User: My target is HPr, a phosphocarrier protein of bacterial sugar uptake.

Target sequence: MEKRYLITSHAGVHARPATILVSSMAPFQAEVSLEYKEKKVNLKSIMGVMSLGIPEGATIKIAADGVDEVQAIEKIDEIIKANELGE

Starting minibinder, 94 residues: SPIFSSPREEYEYYEDLIYNKASTPAEFIDVAEGFVDFVEREDGERFRGYIDAIRDAARRMKATDPGSDEYADLFEELFRLLKDLVGQFGDSLN

Computed backbone of the complex, before any changes:
């Protein structure tokens, strides 16, 4: 299962939003990935996410694969909205 | 403690922890400290500047409120230092 997001936060996905996104995935067994400009990283890794350098205005793709993939994507939707990271 | 047959094998272990396993700032600090201990054993004189700066940033983060802007700024600093060291030390191995 996958979804695309437009990043609208001023500083993009820096340490604080990266921490929130990554830590939110801890309860899920699904493999979760984040892709920006054809670079794909493990969304359960804080270093991986920060290394992408995702700026404001970026389009990102998040994919989840596993038994709880729907719940993982629903949690990502909630986090992105609640923290005004994007749309 | 894991047993490694070469510095290359131990480097790959830490690289995997750093890029695939550390999922919280606290875990990231622990992995960073373990990695600099490893680098110090292998080539501490060459990488002293990185080792000292990473240990200092980690120590300061441990003494700072995780919810503060100061903590987030220290984490960005630790991230940049660690990324540079991982790359440069990795390049130094044969």
């Amino acid at each position: 299962m996958e979804k695309r997001y437009l990043i609208t936060s001023h500083a993009g996905v820096h340490a604080r939003p990266a921490t929130i996104l990554v830590s939110s995935m801890a309860p899920f067994q699904a493999e979760v990935s984040l892709e920006y400009k054809e670079k794909k990283v493990n969304l359960k890794s804080i270093m991986g996410v920060m290394s992408l350098g995702i700026p404001e205005g970026a389009t990102i793709k998040i994919a989840a694969d596993g038994v709880d993939e729907v719940q993982a994507i629903e949690k990502i939707d909630e986090i992105i909205k609640a923290n005004e990271l994007g749309e | 403690s894991p047993i490694f047959s070469s510095p290359r094998e131990e480097y790959e272990y830490y690289e995997d922890l750093i890029y695939n396993k550390a999922s919280t700032p606290a875990e990231f600090i622990d992995v960073a400290e373990g990695f600099v201990d490893f680098v110090e054993r292998e080539d501490g004189e060459r990488f002293r500047g990185y080792i000292d700066a990473i240990r200092d940033a980690a120590r300061r983060m441990k003494a700072t409120d995780p919810g503060s802007d100061e903590y987030a700024d220290l984490f960005e600093e630790l991230f940049r230092l660690l990324k540079d060291l991982v790359g440069q030390f990795g390049d130094s191995l044969n």

Where on HPr does the binder sit?

Reply: It covers a nonpolar, helical patch formed by HPr's A15, I46, M47 and M50, bordered by R16, T19, S51, the strand residue N42 and the loop residues K44 and S45. All structures and binding effects here are inferred by computation, not observed.

User: Is the F28H candidate worse at binding than the starting design?

Reply: Yes, it is predicted to be worse. F28, in binder helix 2, rests against HPr's I46 and M47. Histidine yields no reliable pose, but is probably too polar for those neighbours.

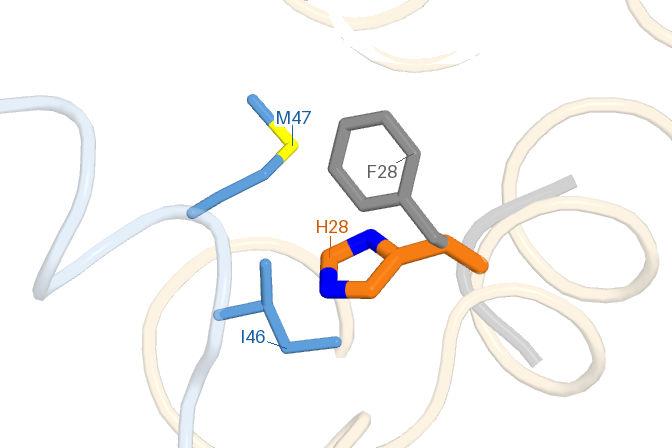
F28H beside target I46 and M47, with the old side chain gray, the new one orange and target residues blue. In every panel, a dashed line is a polar contact in that particular model; the text follows the consensus of the predictions, so the two can differ.

User: Should I expect S23F to boost binding?

Reply: No, expect a decline. The binder's loop serine only grazes target V22, K44 and I46. Phenylalanine may not fit there, though the modelled complex is too uncertain to tell.

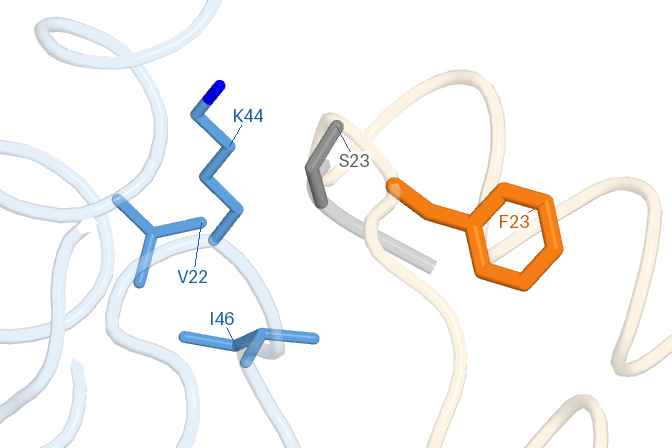
S23F with target V22, K44 and I46.

User: Does G67Y weaken or strengthen the association?

Reply: Neither, in the prediction, so glycine stays. Both residues hydrogen-bond to target R16 through the binder loop's backbone, which may explain why the ring adds nothing.

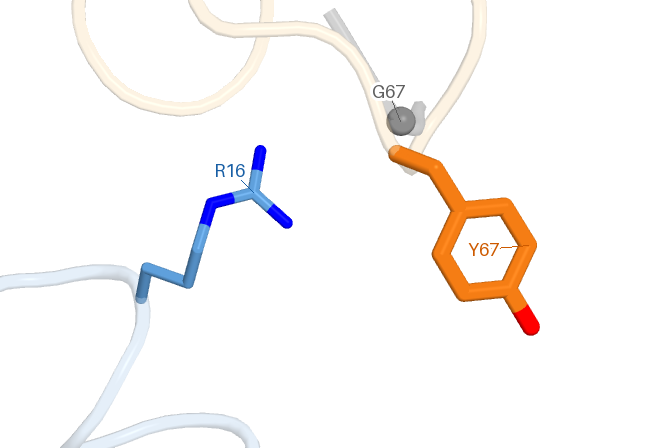
G67Y with target R16.

User: Would K83M be considered an affinity-maturing change?

Reply: No, it erodes predicted affinity. K83, in binder helix 4, lies against target M47. Methionine might seem a natural partner for it, but gives no dependable pose, leaving the cause unclear.

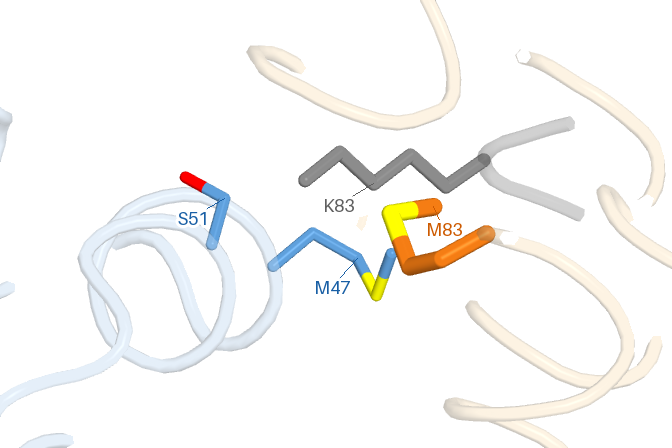
K83M with target M47 and S51.

User: Is S68H a stronger or weaker binder than the best design so far?

Reply: Neither, it is modelled about on par and is set aside. The loop's backbone hydrogen bond to target R16 fades to a glancing contact, suggesting that bond contributes little.

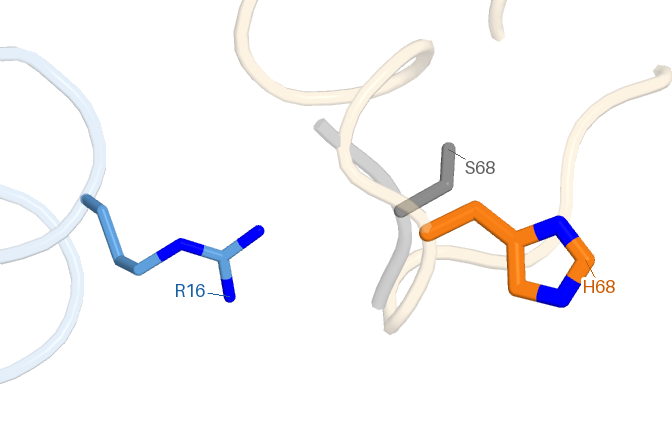
S68H with target R16.

User: Which better describes S23Y, a stronger binder or a weaker one?

Reply: A weaker one, by prediction, so the starting design still leads. Like phenylalanine, tyrosine leaves the pose uncertain. Where serine skims target V22, K44 and I46, there may be no room for a ring.

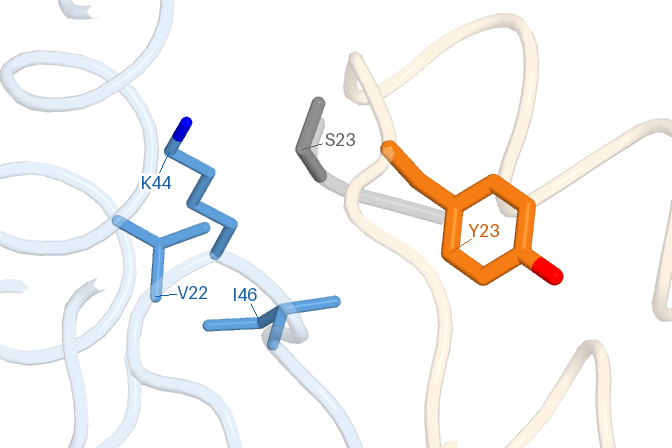
S23Y with target V22, K44 and I46.

User: Is F75L worse at binding than the best design so far?

Reply: No, it is predicted to be better, and it carries forward. In binder helix 4, phenylalanine touches target A15, I46 and M50, while leucine keeps only A15. However, binder E76 now reaches target M50, binder L82 meets target M47, and the backbone of binder I18 hydrogen-bonds to target S45. The smaller side chain perhaps lets its neighbours settle closer.

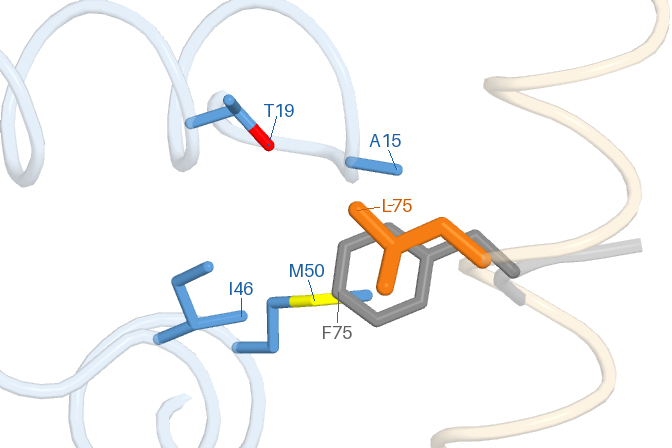
F75L with target A15, T19, I46 and M50.

User: Should I expect adding A22Y to boost binding?

Reply: No, a decline is expected. The binder's loop alanine makes a backbone-to-backbone hydrogen bond with target I46. Tyrosine instead leans on target A26 and K44, and binder S23 pairs with the backbone of that lysine. Target I46 gains binder F28 but loses binder P25. The ring seems to shift the loop unfavorably.

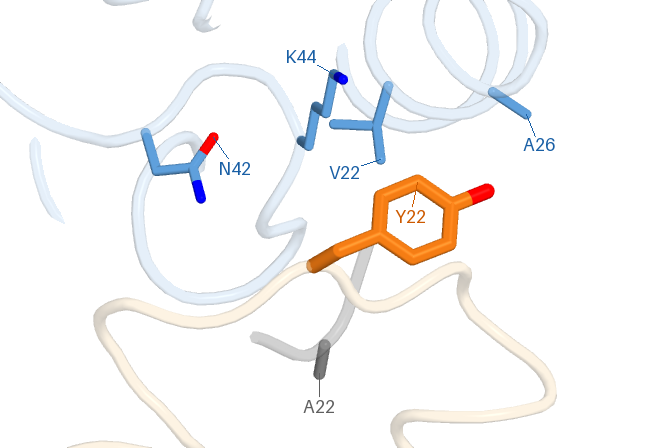
A22Y with target V22, A26, N42 and K44, the old binder overlaid on the new pose.

User: Does L82Y weaken or strengthen the association?

Reply: It greatly weakens the predicted association. Leucine in binder helix 4 touches target M47, whereas tyrosine finds no lasting contact. Binder P25, G67 and K83 also lose target T19, R16 and M47, respectively. Despite new contacts from binder Y19, A22 and S23, the bulkier residue appears to disturb the whole fit.

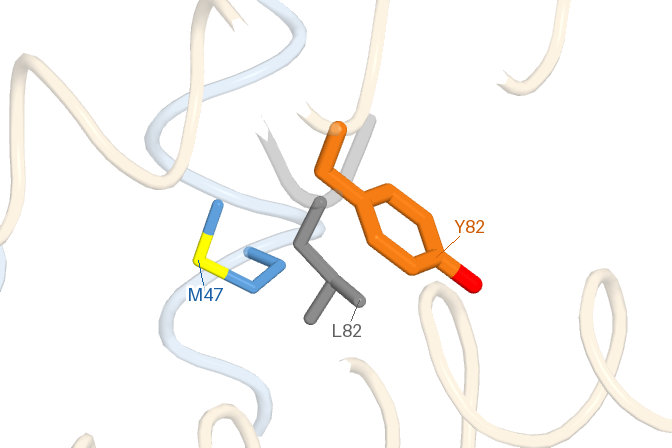
L82Y with target M47.

User: Would Y19L count as affinity-maturing?

Reply: No, computed affinity falls. In binder helix 1, leucine preserves both the backbone hydrogen bond to target S45 and the contact with target M47, though binder I18 loses its bond to that serine. The broader aromatic ring may cover the methionine better.

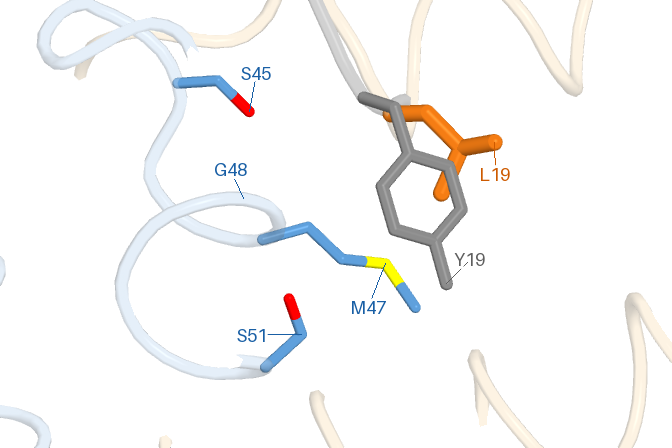
Y19L with target S45, M47, G48 and S51.

User: Is A22K a stronger or weaker binder than the best design so far?

Reply: Neither, it is predicted to be on par, so alanine stays. Lysine trades the backbone bond to target I46 for contact with target K44. Binder K21 and S23 gain backbone bonds to target S45 and K44, perhaps offsetting losses at binder I18 and K83. Losing the I46 bond therefore seems insufficient to explain A22Y.

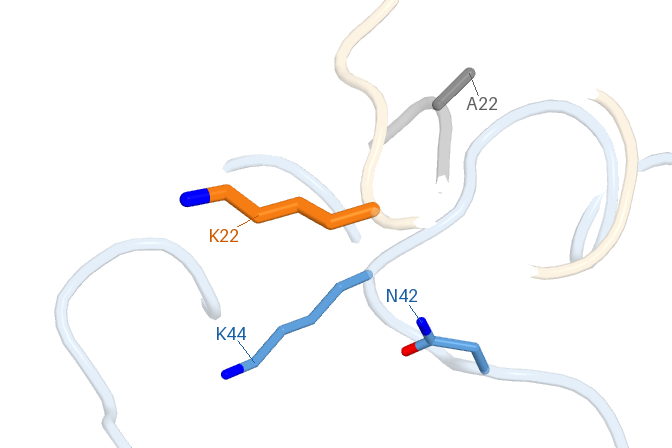
A22K with target N42 and K44, the old binder overlaid on the new pose.

User: Which better describes the F79V candidate, stronger or weaker?

Reply: Far stronger in the prediction, and the substitution joins F75L. Phenylalanine in binder helix 4 spans target M47, M50 and S51, while valine keeps just the methionines. Binder F28, L75 and K83 gain packing against target I46, M50 and S51, respectively. A compact nonpolar residue plausibly lets the surrounding surfaces close together.

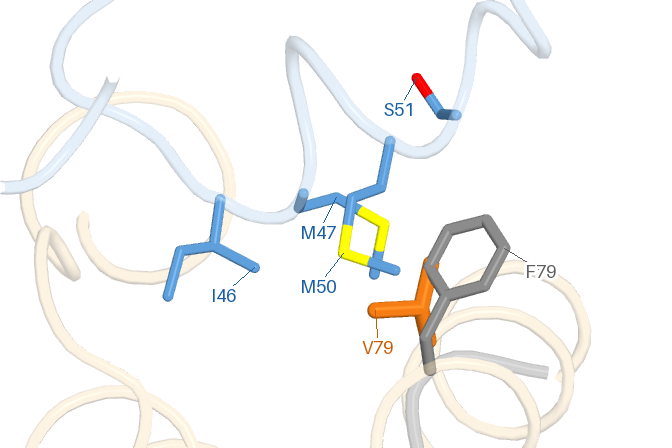
F79V with target I46, M47, M50 and S51.

User: Is I18F worse at binding than that design?

Reply: No, they are computed to be comparable, so isoleucine remains. Either helix 1 residue contacts target M47 and bonds through its backbone to target S45. Nearby contacts rearrange without net benefit.

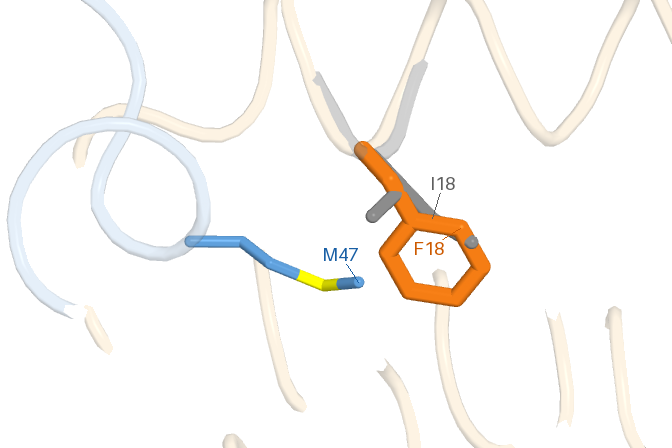
I18F with target M47.

User: Should I expect G67D to boost binding?

Reply: No, expect no change, and glycine is retained. A negative charge near target R16 sounds attractive, but aspartate shows only the same backbone hydrogen bond, with no salt bridge.

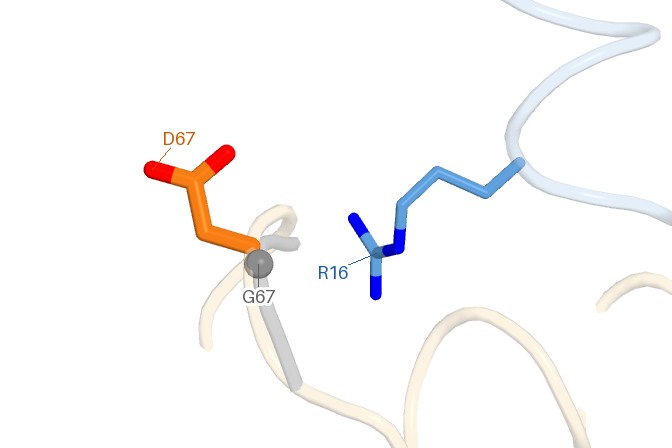
G67D with target R16.

User: Does F28L weaken or strengthen the association?

Reply: It strengthens the modelled association and is kept. Leucine still nestles against target I46 and M47. Binder N20 gains a backbone bond to target N42, while binder I18 loses its bond to target S45 and binder K83 its packing on target M47 and S51. Given the histidine result, the position seems to need nonpolar character more than a ring.

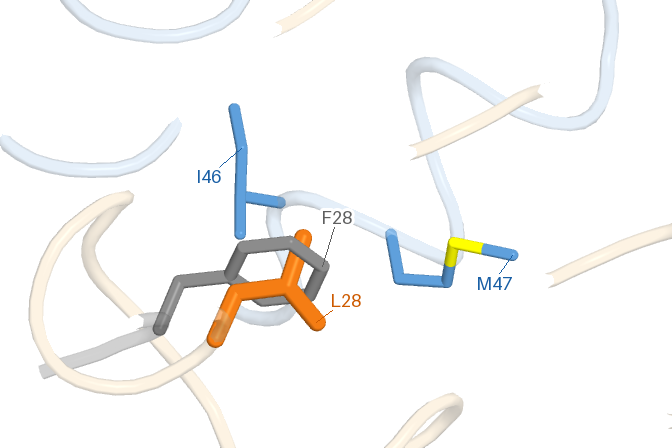
F28L with target I46 and M47.

User: Would A72L be an affinity-maturing substitution?

Reply: No, predicted affinity stays flat, so it is dropped. Alanine in binder helix 4 only brushes target A15 and R16, and leucine presses against both. But binder G67 and S68 lose their bonds to that arginine, and binder L75 leaves target A15, possibly cancelling the gain.

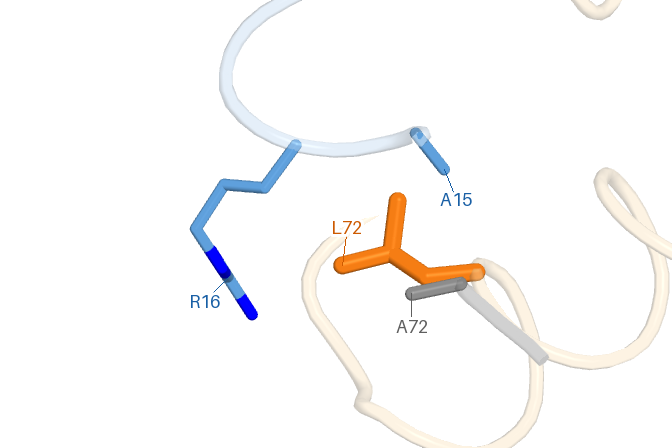
A72L with target A15 and R16.

User: Is E10R a stronger or weaker binder than the best design so far?

Reply: Neither, it is expected to bind similarly, and glutamate stays. This helix 1 position has no persistent target contact with either charge.

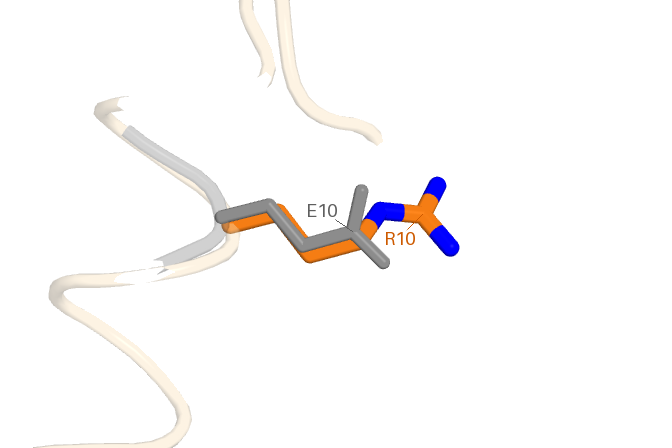
E10R, with no target residue near enough to draw.

User: Which design comes out best overall?

Reply: F28L/F75L/F79V, which is predicted to bind far better than the start and has a confidently modelled interface.

Its sequence: SPIFSSPREEYEYYEDLIYNKASTPAELIDVAEGFVDFVEREDGERFRGYIDAIRDAARRMKATDPGSDEYADLLEELVRLLKDLVGQFGDSLN

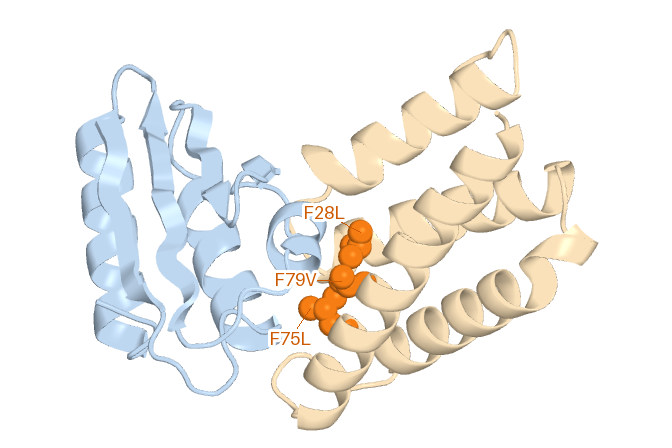
The final complex, with the target pale blue, the binder pale orange and the F28L/F75L/F79V side chains as orange spheres.

User: What does HPr want from a binder?

Reply: The predictions favor compact aliphatic side chains over its nonpolar patch: binder L28 on target I46 and M47, L75 on target A15 and M50, V79 on both methionines, and L82 on target M47. Smaller is not always better, since binder position 19 prefers tyrosine to leucine, and position 18 accepts isoleucine or phenylalanine.

Around that core, the favored design uses the backbones of binder Y19, N20 and A22 to bond to target S45, N42 and I46. Binder S23, E76 and K83 bond to the target backbone at K44, A15 and S51, and binder D69 forms a salt bridge with target R16. Substitutions tried near that arginine bring no predicted gain.

On the binder, the predictions argue against histidine at 28, aromatic rings at 23, tyrosine at 22 and especially at 82, and methionine at 83.